Engineer: The target is the lichenan-specific phosphotransferase enzyme IIB component. The site of interest spans helices, strands and loops, mostly in its C-terminal half.

Target sequence: MKKIMLCCAAGMSTSMLVQKMRAEAEKRSLAVEINAYPVAEIEQQLAQADVVLLGPQVQFELARLSEISAPLGKPVAVIDMMDYGTMRGDRVLDKAIQLMA

Starting nanobody, numbered sequentially along the chain: EVQLLESGGGEVQPGGSLRLSCAASGFTLSTYTMSWYRQAPGKQREWVSTIFPSGITQYAESVKGRFTISRDNAKNTLYLQMSSLRAEDTAVYYCAKGGSPKGRGRGGRGILYWGQGTLVTVKP

Analyst: The structures and binding effects here are predicted, not measured. The starting nanobody, our first baseline, has no reliable pose, so its contacts are unknown.

Engineer: Is predicted binding enhanced by G110L with L112D, in the binder's CDR3?

Analyst: No, predicted binding is diminished. Neither design has a dependable pose to explain why.

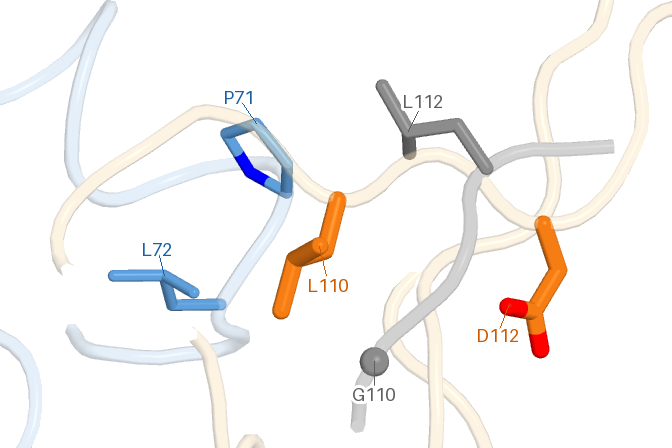
G110L and L112D near target Pro71 and Leu72 (blue), old side chains gray and new orange, with the old binder overlaid on the new pose. The close-ups each come from a single predicted structure, whose polar contacts are dashed; the text goes by what most predictions agree on, which may be fewer bonds.

Engineer: Rank T33D in CDR1, plus T50W and F52V in CDR2, against the baseline.

Analyst: The baseline is predicted to bind more strongly. This candidate's placement is also uncertain.

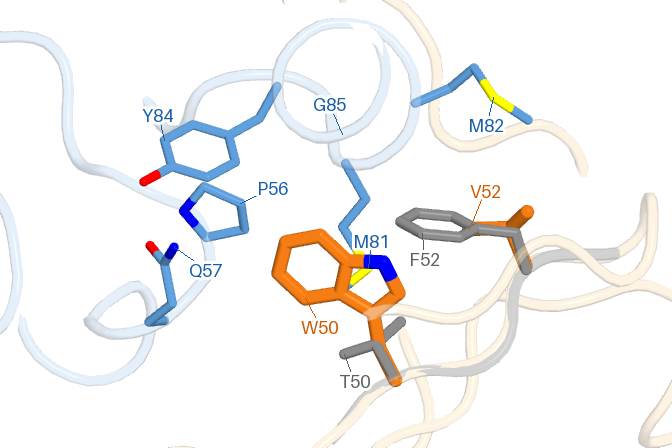
F52V and T50W near target Met81 and Tyr84, the old binder overlaid on the new pose.

Engineer: Can Q58N in CDR2, with L112A, be regarded as beneficial?

Analyst: No, the pair is computed to be detrimental, with no trustworthy contacts to interpret.

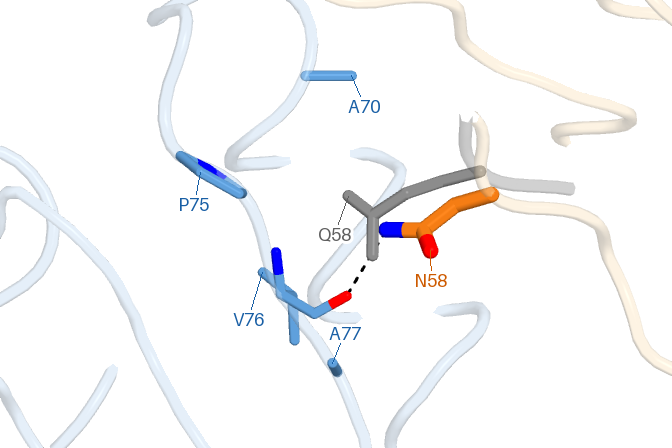
Q58N near target Ala70 and Val76.

Engineer: Does Q58L alone enhance modelled binding?

Analyst: No, swapping the amide for a hydrocarbon diminishes predicted binding, and the pose remains unsettled.

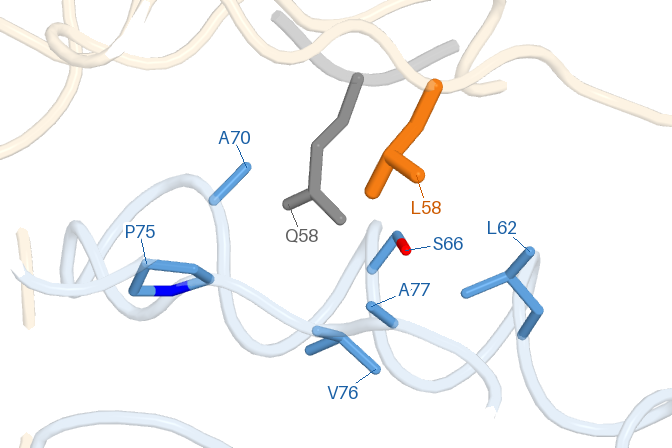
Q58L near target Ser66 and Val76.

Engineer: Which is predicted to bind more strongly, the baseline or a candidate with S35I, I56R and G110K, one change per CDR?

Analyst: The baseline, by prediction. Without a credible pose, the cause stays open.

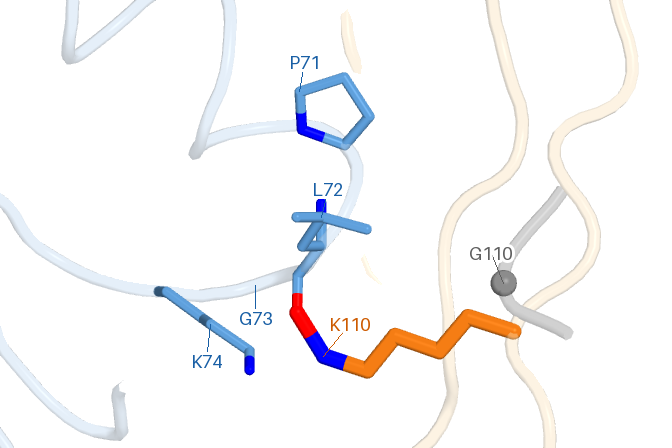
G110K near target Leu72 and Lys74.

Engineer: Is I56F, in CDR2, beneficial?

Analyst: Yes, the predicted benefit is large, and this becomes the baseline. A defined pose emerges, with binder Phe56 against target Pro75 and Leu99. The broad aromatic ring probably covers this nonpolar patch better than branched isoleucine.

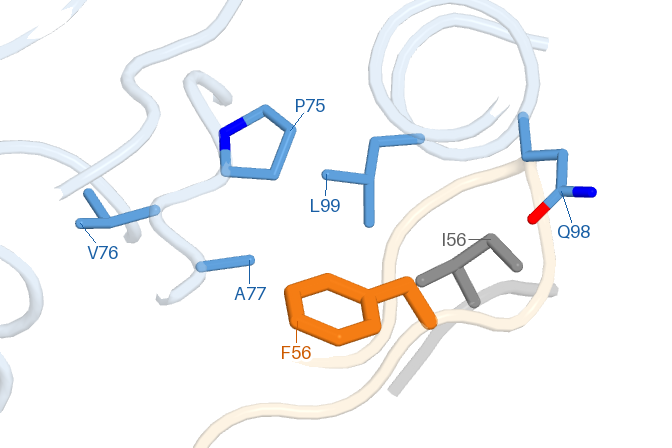
I56F near target Pro75 and Leu99.

Engineer: Is computed binding enhanced by S54G with G110P?

Analyst: Binder Ser54, in CDR2, hydrogen-bonds to the target's Leu99 backbone and rests against its Ala101, while Gly110 grazes target Pro71 and Leu72. Predicted binding is diminished. Gly54 makes a backbone hydrogen bond with target Ala101, Pro110 meets target Leu72, and binder Gln58 gains target Ala70. These apparently fail to repay losing serine's bond or stiffening CDR3.

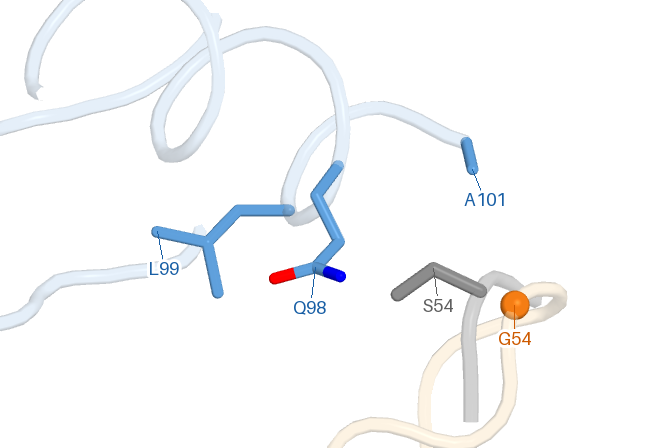
S54G near target Leu99 and Ala101.

Engineer: How does F52E rank against the baseline?

Analyst: Binder Phe52 lies across target Ala70, Gly73, Lys74 and Pro75. The baseline is predicted to bind far more strongly. The candidate loses its defined pose, probably because charged glutamate is costly to bury and cannot replace the ring's flat surface.

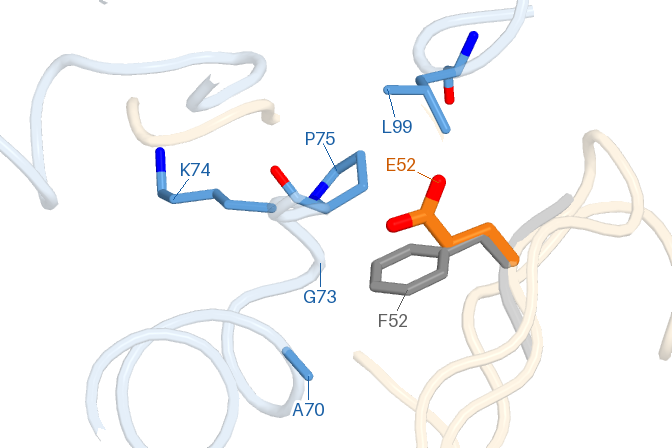
F52E overlaid on the earlier pose, near target Gly73 and Pro75.

Engineer: Can S54G, F56M and Q58N together be considered beneficial?

Analyst: Binder Ser54 and Phe56 both hold target Leu99, and Gln58 hydrogen-bonds to the target's Ser66 and Val76 backbone. The set is predicted to be highly detrimental, leaving no reliable pose. Losing the ring may matter, but no change is isolated.

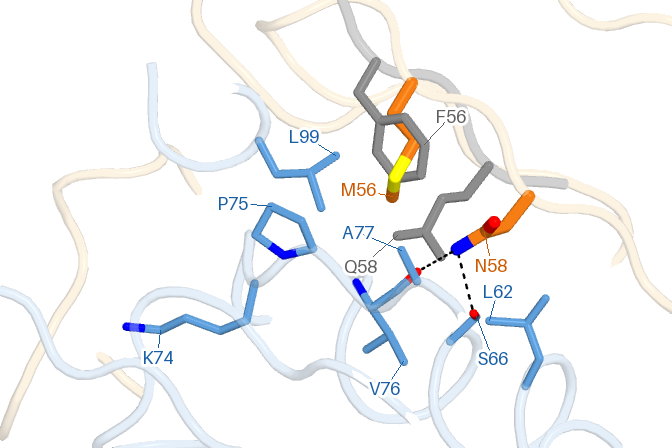
Q58N and F56M near target Ser66, Pro75 and Leu99.

Engineer: Are F52E, F56V and the CDR3 change I111Y expected to enhance binding?

Analyst: Both phenylalanines press on target Pro75, while binder Ile111 only brushes target Pro71. Modelled binding is greatly diminished. The pose becomes uncertain, as it does with F52E alone.

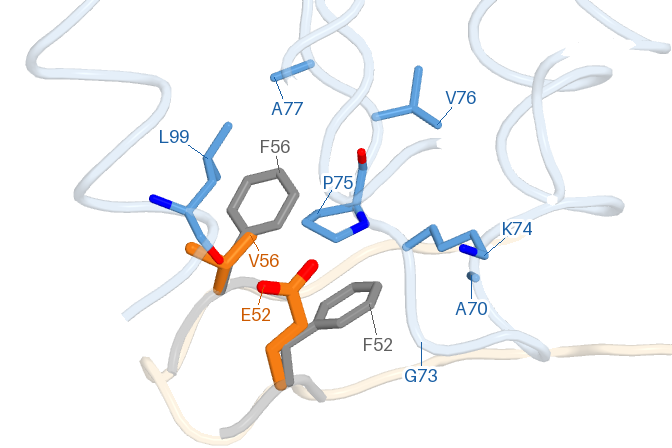
F52E and F56V overlaid on the earlier pose, near target Pro75 and Leu99.

Engineer: Rank T50V, S54P and I111T against the baseline.

Analyst: Binder Thr50 sits against target Ala70, Ser54 bonds to target Leu99, and Ile111 skims target Pro71. The baseline is far stronger in the predictions. No clear pose survives. Removing the hydroxyls at 50 and 54, or constraining CDR2 with proline, could be responsible.

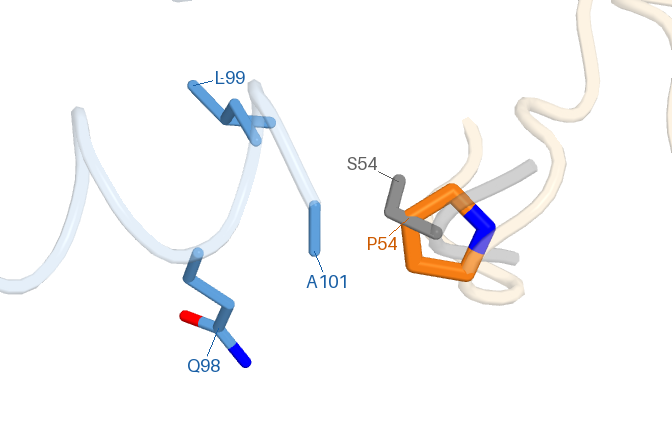
S54P near target Leu99 and Ala101.

Engineer: Is Q58N with L112D beneficial?

Analyst: Binder Gln58 bonds to target Ser66 and Val76, while Leu112 has no lasting contact. The pair is predicted to be beneficial and becomes the baseline. Asn58 keeps the bond to target Val76's backbone and leans on target Ser66, and Asp112 remains unengaged. Binder Phe56 gains target Val76 and Ala77, although framework Tyr37 and Trp47 lose target Pro71, and Thr50 loses target Ala70.

The shorter amide may draw CDR2 closer, but neither change is tested alone. Both appear in earlier losing candidates, so context probably matters.

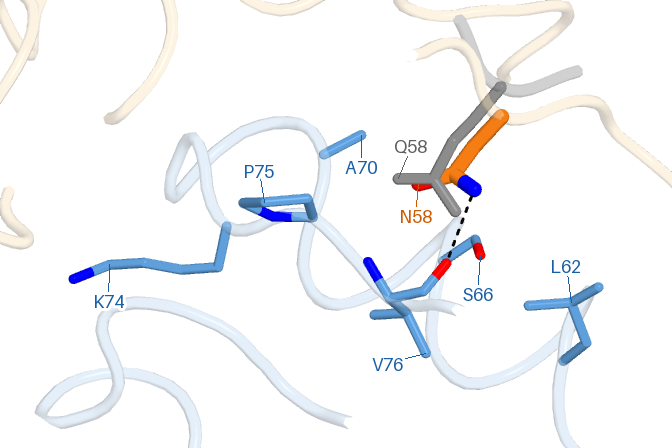
Q58N near target Ser66 and Val76.

Engineer: Is modelled binding enhanced by K102G, R104G and G107D, in CDR3?

Analyst: Binder Lys102 and Arg104 have no consistent partner, and Gly107 grazes target Leu72. Predicted binding is enhanced, and all three changes join the baseline. Gly104 forms a backbone-to-backbone hydrogen bond with target Gly73, while Gly102 and Asp107 make no steady contact. Binder Trp47 regains target Pro71, Thr50 and Phe52 pick up target Ala70, and Ile111 leaves target Pro71.

A more flexible, less positive loop may settle more easily beside target Lys74, though the credit cannot be divided.

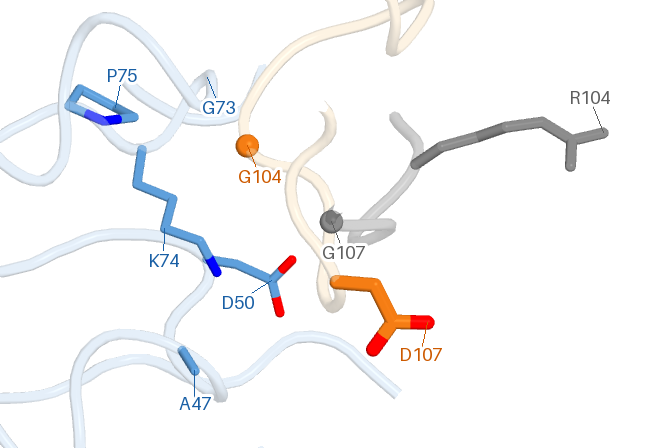
R104G and G107D near target Gly73 and Lys74, the old binder overlaid on the new pose.

Engineer: Which is predicted to bind more strongly, the baseline or a candidate with T50W, G104W and G105W?

Analyst: Binder Thr50 touches target Ala70, and the backbones of Gly104 and Gly105 bond to target Gly73 and Lys74, respectively. The baseline is expected to be far stronger. The candidate has no convincing placement, plausibly because tryptophans crowd these close approaches.

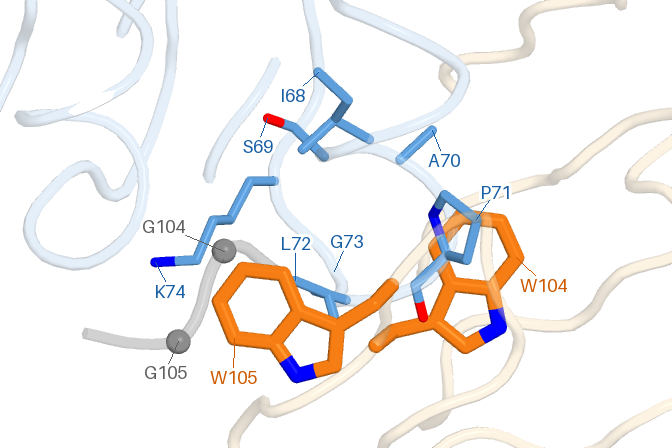
G104W and G105W overlaid on the earlier pose, near target Gly73 and Lys74.

Engineer: Can T50Y alone, at that contact with target Ala70, be regarded as beneficial?

Analyst: No, it is computed to be severely detrimental, and the pose is no longer dependable. This spot seems to suit threonine's combination of small size and a hydroxyl.

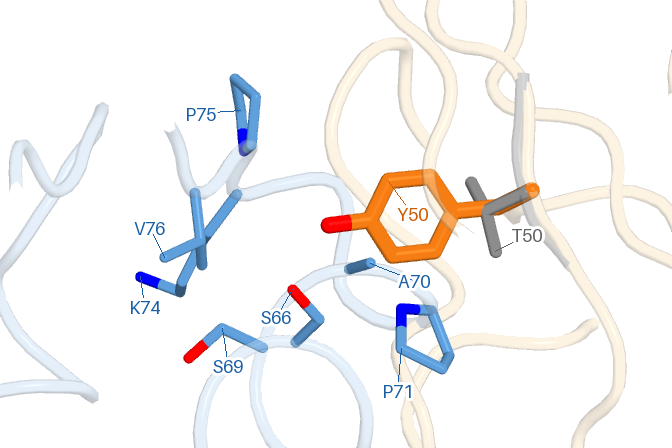
T50Y overlaid on the earlier pose, near target Ala70 and Pro71.

Engineer: Does T50H with G108E enhance computed binding?

Analyst: Binder Thr50 rests on target Ala70, and Gly108 in CDR3 brushes target Leu72 and Lys74. Predicted binding is sharply diminished, with no settled pose. Histidine may fit as poorly as tyrosine, though glutamate could contribute.

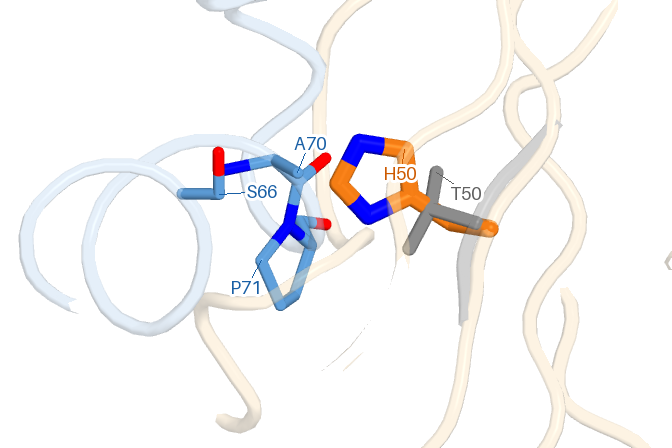
T50H near target Ser66, Ala70 and Pro71.

Engineer: Rank F56L, G104K and G108W against the baseline.

Analyst: Binder Phe56 covers target Pro75, Val76, Ala77 and Leu99, Gly104 bonds to target Gly73, and Gly108 skims target Leu72 and Lys74. The baseline is predicted to bind far more strongly. The candidate cannot be placed reliably, perhaps from losing the ring, crowding CDR3, or both.

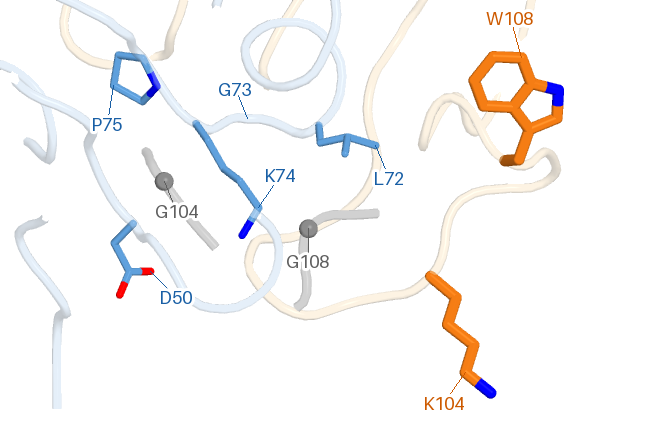
G108W and G104K overlaid on the earlier pose, near target Leu72 and Gly73.

Engineer: Which design is best overall?

Analyst: The one carrying I56F, Q58N, K102G, R104G, G107D and L112D. Its predicted binding is far better than the starting nanobody's, and its interface is modelled with confidence.

Final sequence: EVQLLESGGGEVQPGGSLRLSCAASGFTLSTYTMSWYRQAPGKQREWVSTIFPSGFTNYAESVKGRFTISRDNAKNTLYLQMSSLRAEDTAVYYCAKGGSPGGGGRDGRGIDYWGQGTLVTVKP

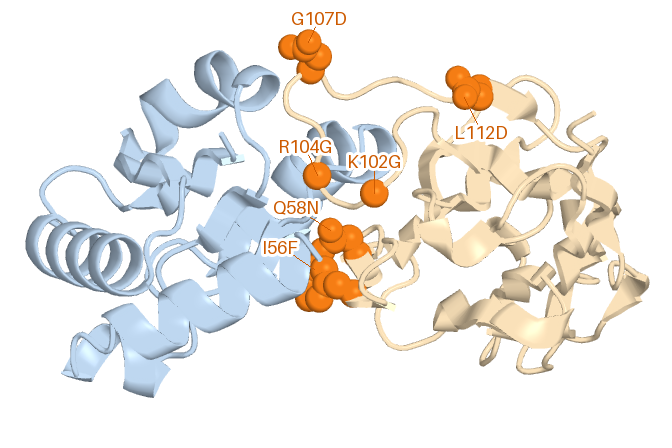
The final complex, target pale blue and binder pale orange, with side chains that differ from the start as orange spheres.

Engineer: What does this target want from a binder?

Analyst: The predictions favor a CDR2 with phenylalanines at 52 and 56 around target Pro75. Beside them, they favor compact polar residues: Thr50 against target Ala70, Ser54 bonding to target Leu99's backbone, and Asn58 bonding to the target's Ser66 and Val76 backbone. Framework Tyr37 and Trp47 cover target Pro71, CDR1's Thr33 meets target Gly73, and CDR3 glycines at 104 and 105 offer their backbones to target Gly73 and Lys74.

The clearest things to avoid in the binder are a negative charge at 52 and a bulky ring at 50. The predictions also disfavor the nonaromatic residues tried at 56 and, only from combined changes, replacing Ser54 or putting large side chains at 104, 105 and 108.